# Side-chain changes in a nanobody directed at TraY

The surface of the *Rahnella* relaxosome protein TraY covered by the starting nanobody is largely helical, with exposed isoleucines bordered by lysines, a serine and a neighbouring loop. All structures and binding effects described here are computed, and would have to be confirmed by experiment.

Target sequence: MKKKEVRLIVELPMFYDKFLSESSERSFRTKAKEASIRLQDHLNNSLNSIVPDIKKPGVMITLTVGIPMDFNKKLSICAIINAREKSKEASLRIQDHLSRFSGIASIGRRIN

Starting nanobody: EVQLVESGGGLVQAGGSLRLSCVASGITLEGNVVAWYRQPPGNERDWVATILDDIKFYADSVKGRFTVSRDNAKNTLYLQMNSLEPEDTATYYCWDDDYSIWGQGTLVTVSS

Structure prediction before any mutation:
Amino acid sequence: MKKKEVRLIVELPMFYDKFLSESSERSFRTKAKEASIRLQDHLNNSLNSIVPDIKKPGVMITLTVGIPMDFNKKLSICAIINAREKSKEASLRIQDHLSRFSGIASIGRRIN
Amino acid sequence: EVQLVESGGGLVQAGGSLRLSCVASGITLEGNVVAWYRQPPGNERDWVATILDDIKFYADSVKGRFTVSRDNAKNTLYLQMNSLEPEDTATYYCWDDDYSIWGQGTLVTVSS
């Protein structure tokens, strides 16, 4: 049975756009797909972790990020526990992943 | 058509127990993220417990005293509340992530 994807509208500070663009170019993915894989990897490894809201000044960019339903359920649990909207939880997890890893080859295979 | 109905609230002495029920109709609770929240008088709605499959998460304030469970055959979510304290006084709501809906709530009053 094919897994359905859930689409999320995610806002990121422009500060992270450069990192995301460079990473997506190196991996030959779109920015949306790069963000998706980083979010999935983050959820697999940090389901119960508290992700701090470190606000960056400046302009926000918007991405539509698709993730499989299983990961969407993990995101929902994280958003509930952290008392945040799902889109904000996803955004913070993508930001945290970008700040820690220069790339990702696949889920579970981060690049420093 | 899509509805969550809570029941089982009432007046109980401190140290007592109650079991809340949330019967779902028009949706299936199995395989979905479902949660209990509570709203103390004059306060914001706070998360209490979440269940996905057999995985359960609890707010620190209720750990060890409350147990969330689900009966898939009855399409019913339960909250077993033990060692109740006056601070547990609230209207308790069930919530379904898939449809983003709330029940009507059931009032729990814990007297000292």

Numbering runs sequentially along each chain and follows no antibody scheme. At the outset, binder Val33, Trp47, Leu52, Phe57 and Trp95 together cover target Ile77, Ile80 and Ile81. The backbone of binder Gly31 hydrogen-bonds to target Lys73, while binder Asp97 engages target Ser76 and Lys86. Each trial modifies the best design so far, called the template.

## L52W and I55L

With L52W and I55L in CDR2, the nanobody is likely a better binder than the template. Trp52 keeps the leucine's contacts with target Lys73 and Ile77 and adds Lys74, while Leu55 just grazes target Leu47. The broad indole plausibly covers more of the lysines' aliphatic stems, although the two changes are not separated. This variant becomes the template.

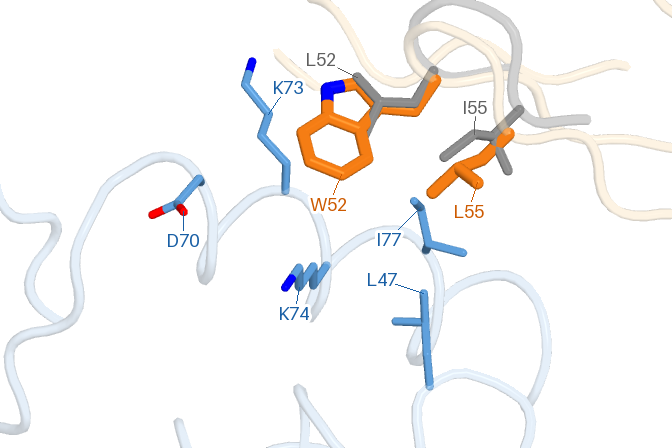
L52W and I55L near target Leu47, Asp70, Lys73, Lys74 and Ile77, with old side chains gray, new ones orange and target residues blue. These views use one predicted model apiece and draw its polar contacts as dashes; only those that persist from model to model count as bonds in the text.

## T50H, F57W, D97T and D98N

One would expect the T50H, F57W, D97T and D98N variant to bind far more weakly than the template, and it is discarded. No reliable pose emerges. In the template's CDR2, Phe57 lies against target Asn48, Ile77 and Ile81, and Thr50 skirts Ile77 and Ile80, so larger rings may crowd this patch. CDR3 also loses two negative charges.

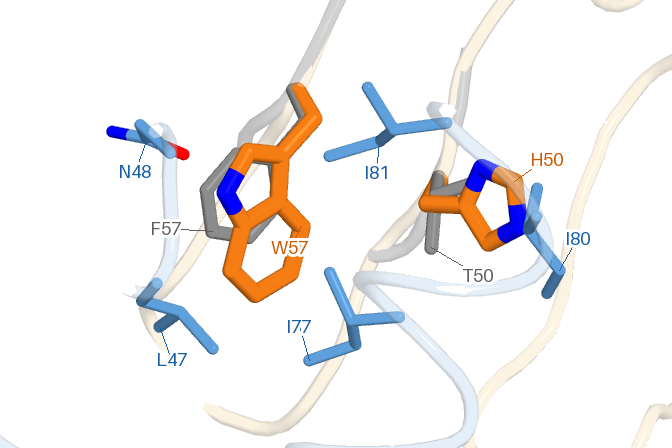
F57W and T50H overlaid on the template's pose, with target Leu47, Asn48, Ile77, Ile80 and Ile81.

## D53E and D97N

Against the target, D53E and D97N make for an essentially unchanged binder in the prediction. Position 53 has no persistent contact either way. Asn97 preserves the hydrogen bond to target Ser76 and gains Ile80, while binder Val33 loses Ser76. The charge at position 97 therefore seems dispensable. The template stands.

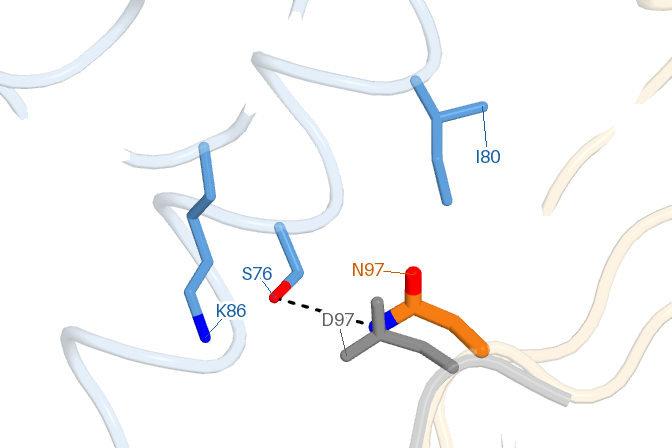
D97N beside target Ser76, Ile80 and Lys86.

## G31E, V33I, W52G and L55E

The G31E, V33I, W52G and L55E variant probably binds much worse and is dropped. Its placement is uncertain, but glycine necessarily removes the ring that covers target Lys73, Lys74 and Ile77. Ile33 also adds bulk where valine already meets the helix, and the effects cannot be separated.

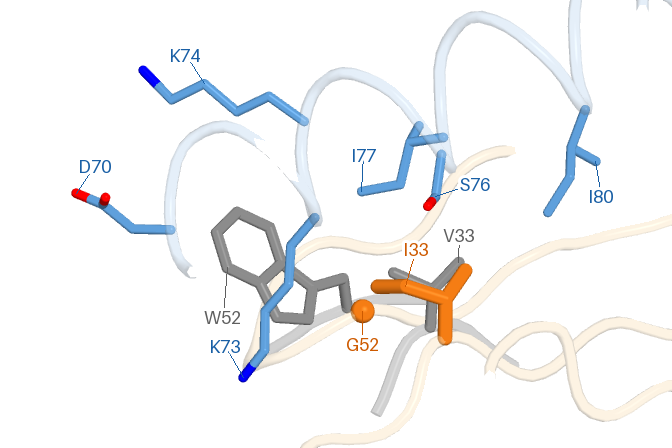
V33I and W52G with target Asp70, Lys73, Lys74, Ser76, Ile77 and Ile80.

## G31Y, N32R, V33P and T50I

Together, G31Y, N32R, V33P and T50I are expected to lower affinity sharply, leaving the template in place. No dependable complex is modelled. Proline may distort the CDR1 backbone that bonds to target Lys73, and Arg32 would bring a like charge near that lysine.

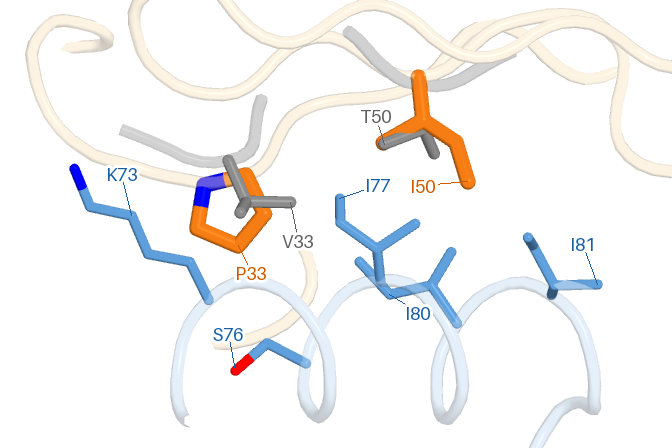
V33P and T50I with target Lys73, Ser76, Ile77, Ile80 and Ile81.

## V34L and W52Y

The binder carrying V34L and W52Y is likely on par with the template, which is retained. Position 34 stays out of steady contact. Tyr52 still covers target Lys73 and Ile77, giving up Lys74 but hydrogen-bonding to Asp70, an exchange that may roughly balance.

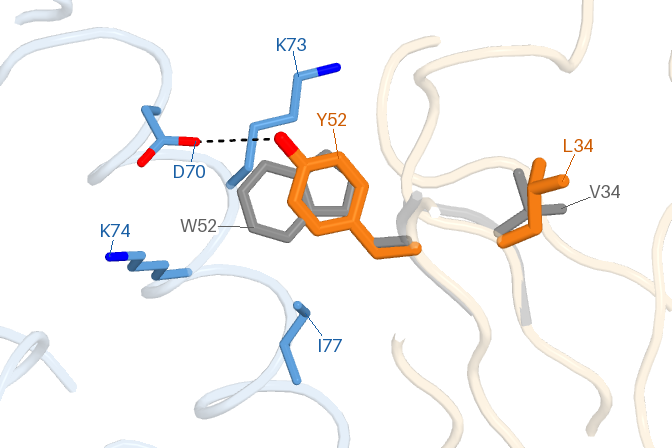
W52Y and V34L with target Asp70, Lys73, Lys74 and Ile77.

## D53E, D97N, Y99N and S100K

One would expect the D53E, D97N, Y99N and S100K variant to bind more tightly, and it becomes the template. Asn97 trades the bond to target Ser76 for packing against Ile80. Elsewhere in the binder, Trp52 reaches target Asp70, Val33 loses Ser76, and Asp98, previously a glancing contact, forms a salt bridge with Lys73.

Since D53E and D97N without the other two are about neutral, the comparison points to Y99N, S100K or both. Neither position contacts the target steadily, so any effect is presumably indirect, perhaps through the shape of CDR3.

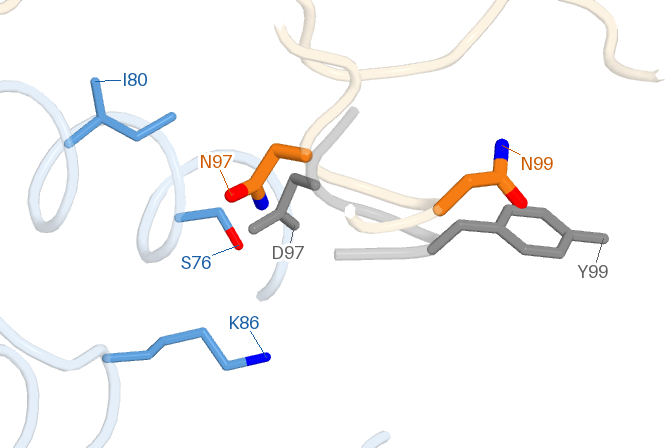
D97N and Y99N with target Ser76, Ile80 and Lys86.

## W52I and D98Y

W52I and D98Y make for a far worse predicted binder, with no trustworthy pose, and are not adopted. Both alter partners of target Lys73: isoleucine offers less surface than the indole, and tyrosine cannot form the aspartate's salt bridge. Either loss could matter.

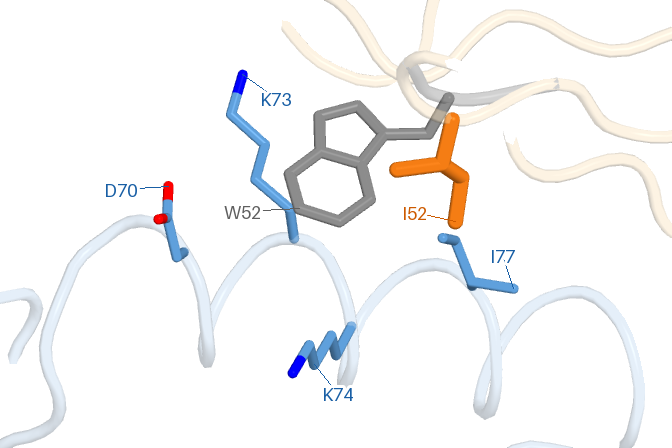
W52I overlaid on the template's pose, with target Asp70, Lys73, Lys74 and Ile77.

## G31M, F57I, N97M and D98G

The G31M, F57I, N97M and D98G variant probably binds much worse and is set aside. It cannot be placed with confidence. Gly98 removes the charge paired with target Lys73, and Ile57 may be too short to span target Leu47, Asn48, Ile77 and Ile81 as phenylalanine does.

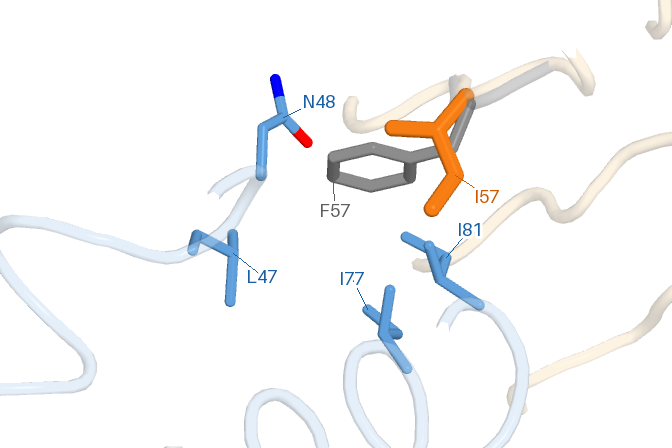
F57I overlaid on the template's pose, with target Leu47, Asn48, Ile77 and Ile81.

## G31L, N32S, L55F and N97D

The combination G31L, N32S, L55F and N97D is expected to lower affinity, so the template stays. Leu31 keeps the backbone bond to target Lys73, Ser32 still brushes that lysine, and Asp97 bonds to Ser76 while touching Ile80. Phe55 loses the marginal contact with target Leu47, and Trp52 loses Asp70. These modest shifts do not clearly explain the decline.

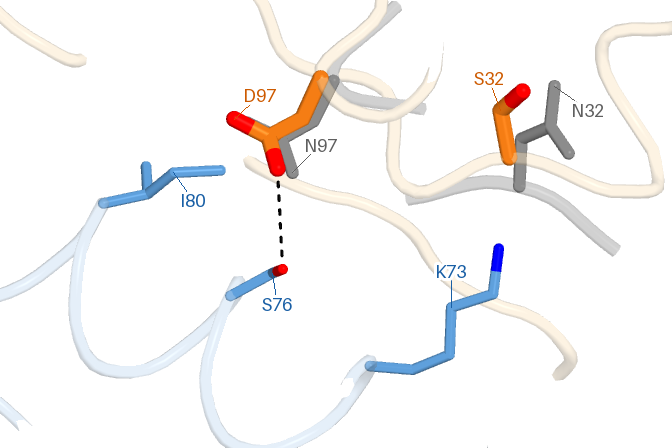
N97D and N32S with target Lys73, Ser76 and Ile80.

## W52Y and N97G

With W52Y and N97G, the nanobody is likely a far poorer binder, and neither change is kept. Tyr52 again bonds to target Asp70 and covers Lys73 and Ile77 without Lys74, while Gly97 gives up Ile80. Because tyrosine is tolerated on the earlier template, suspicion falls on the glycine, which may also loosen CDR3, though it is not tested alone.

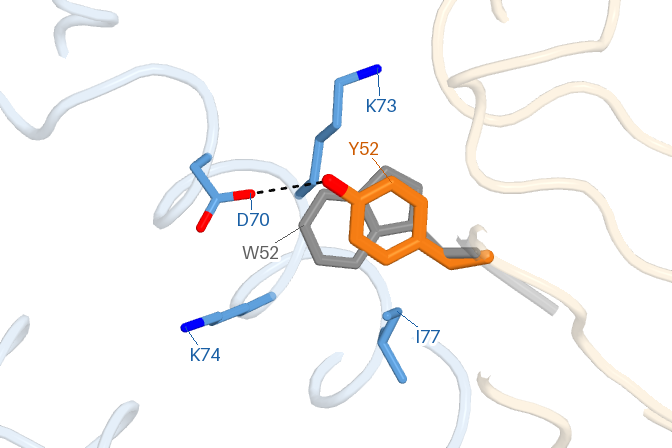
W52Y with target Asp70, Lys73, Lys74 and Ile77.

## G31N, V33L, T50S and D98E

One would expect the G31N, V33L, T50S and D98E variant to bind much more weakly, and it is not carried forward. No convincing pose is found, despite mostly conservative chemistry. Leu33 may overfill the space against target Lys73 and Ile77, and the longer Glu98 may misalign the salt bridge.

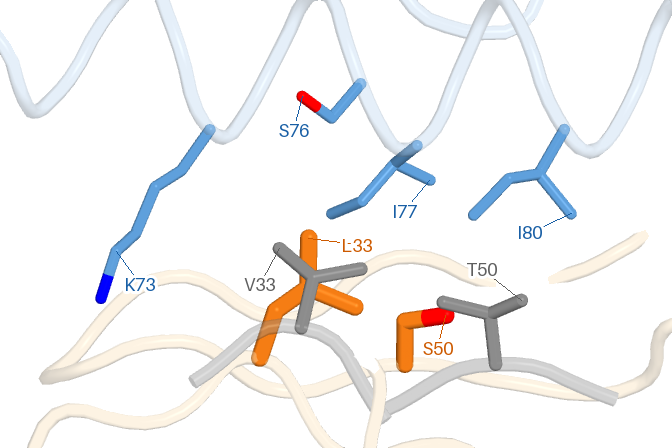
V33L and T50S with target Lys73, Ser76, Ile77 and Ile80.

## N32I and V33M

N32I and V33M make for a much worse binder in the prediction, and the template is unchanged. The binding mode is unresolved, but the cause lies within CDR1. Methionine may not fit where the compact valine meets target Lys73 and Ile77, or Ile32 may disturb the loop.

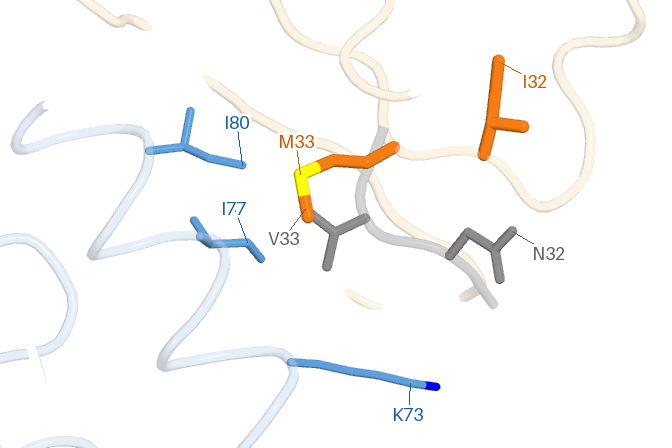
V33M and N32I with target Lys73, Ile77 and Ile80.

## G31W, N32E, V33E and W52E

The G31W, N32E, V33E and W52E variant probably binds far worse and is rejected, again without a credible pose. Although the target's lysines might seem to invite acids, glutamates at positions 33 and 52 replace nonpolar cover over target Ile77. Glu52 could also be repelled by target Asp70.

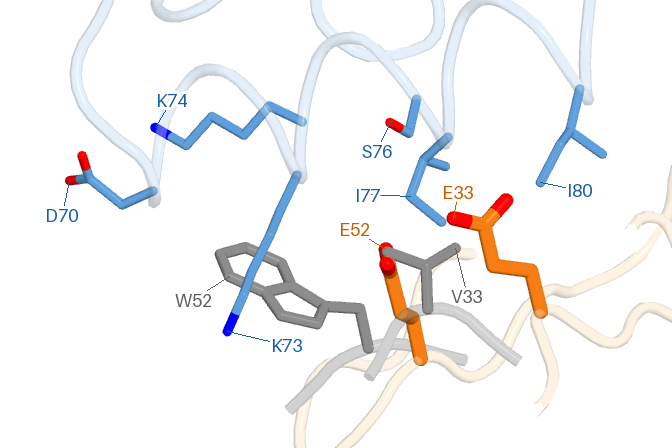
W52E and V33E with target Asp70, Lys73, Lys74, Ser76, Ile77 and Ile80.

## V34L, W52L, N97D and N99Y

Combining V34L, W52L, N97D and N99Y is expected to lower affinity, and the template is kept. Leu52 retains target Lys73 and Ile77 but loses Asp70 and Lys74, and binder Phe57 loses target Leu47. Asp97 adds a bond to Ser76, while positions 34 and 99 have no lasting contact. Reduced coverage of the helix is a plausible cause.

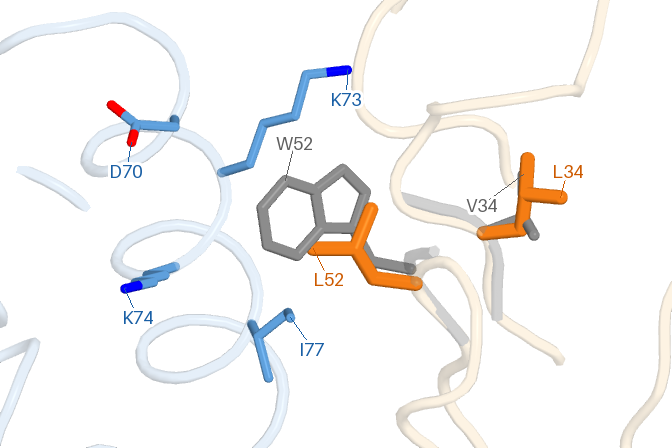
W52L and V34L with target Asp70, Lys73, Lys74 and Ile77.

## V33I, T50D, W52F and D98G

The binder with V33I, T50D, W52F and D98G is likely far poorer than the template and does not replace it. Its pose is undetermined. Asp50 would put a charge beside target Ile77 and Ile80, and Gly98 removes the salt bridge, so the result says little about Ile33 or Phe52 individually.

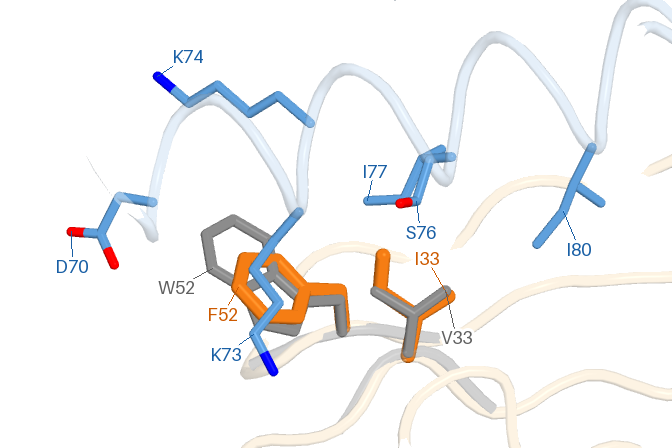
W52F and V33I overlaid on the template's pose, with target Asp70, Lys73, Lys74, Ser76, Ile77 and Ile80.

## The resulting design

The best design carries L52W, D53E, I55L, D97N, Y99N and S100K. It is predicted to bind far better than the starting nanobody, with moderate confidence in the modelled interface.

Final sequence: EVQLVESGGGLVQAGGSLRLSCVASGITLEGNVVAWYRQPPGNERDWVATIWEDLKFYADSVKGRFTVSRDNAKNTLYLQMNSLEPEDTATYYCWDNDNKIWGQGTLVTVSS

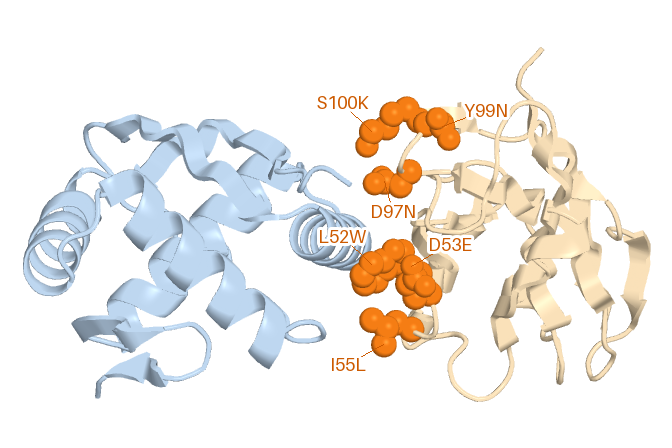
The whole final complex, with the target pale blue, the binder pale orange and side chains that differ from the start as orange spheres.

## What the target asks of a binder

The predictions favor nonpolar cover over target Ile77, Ile80 and Ile81, supplied by binder Val33, Trp47, Trp52 and Phe57. Position 52 appears to suit a large aromatic residue, with tryptophan spanning target Asp70 to Ile77 and tyrosine comparable in one background. Target Lys73 is held along its stem by binder Val33 and Trp52, and through polar contacts by the Gly31 backbone and Asp98. Position 97 seems to suit a small polar side chain that reaches target Ile80, and the favored CDR3 continues with Asn99 and Lys100.

The predictions argue against burying charge on the isoleucines or reducing positions 52 and 97 to glycine. Every variant that replaces binder Val33, Thr50, Phe57 or Asp98 is predicted to bind far worse. Those replacements always accompany other changes, so keeping these residues is a prudent choice, with the importance of each still to be established.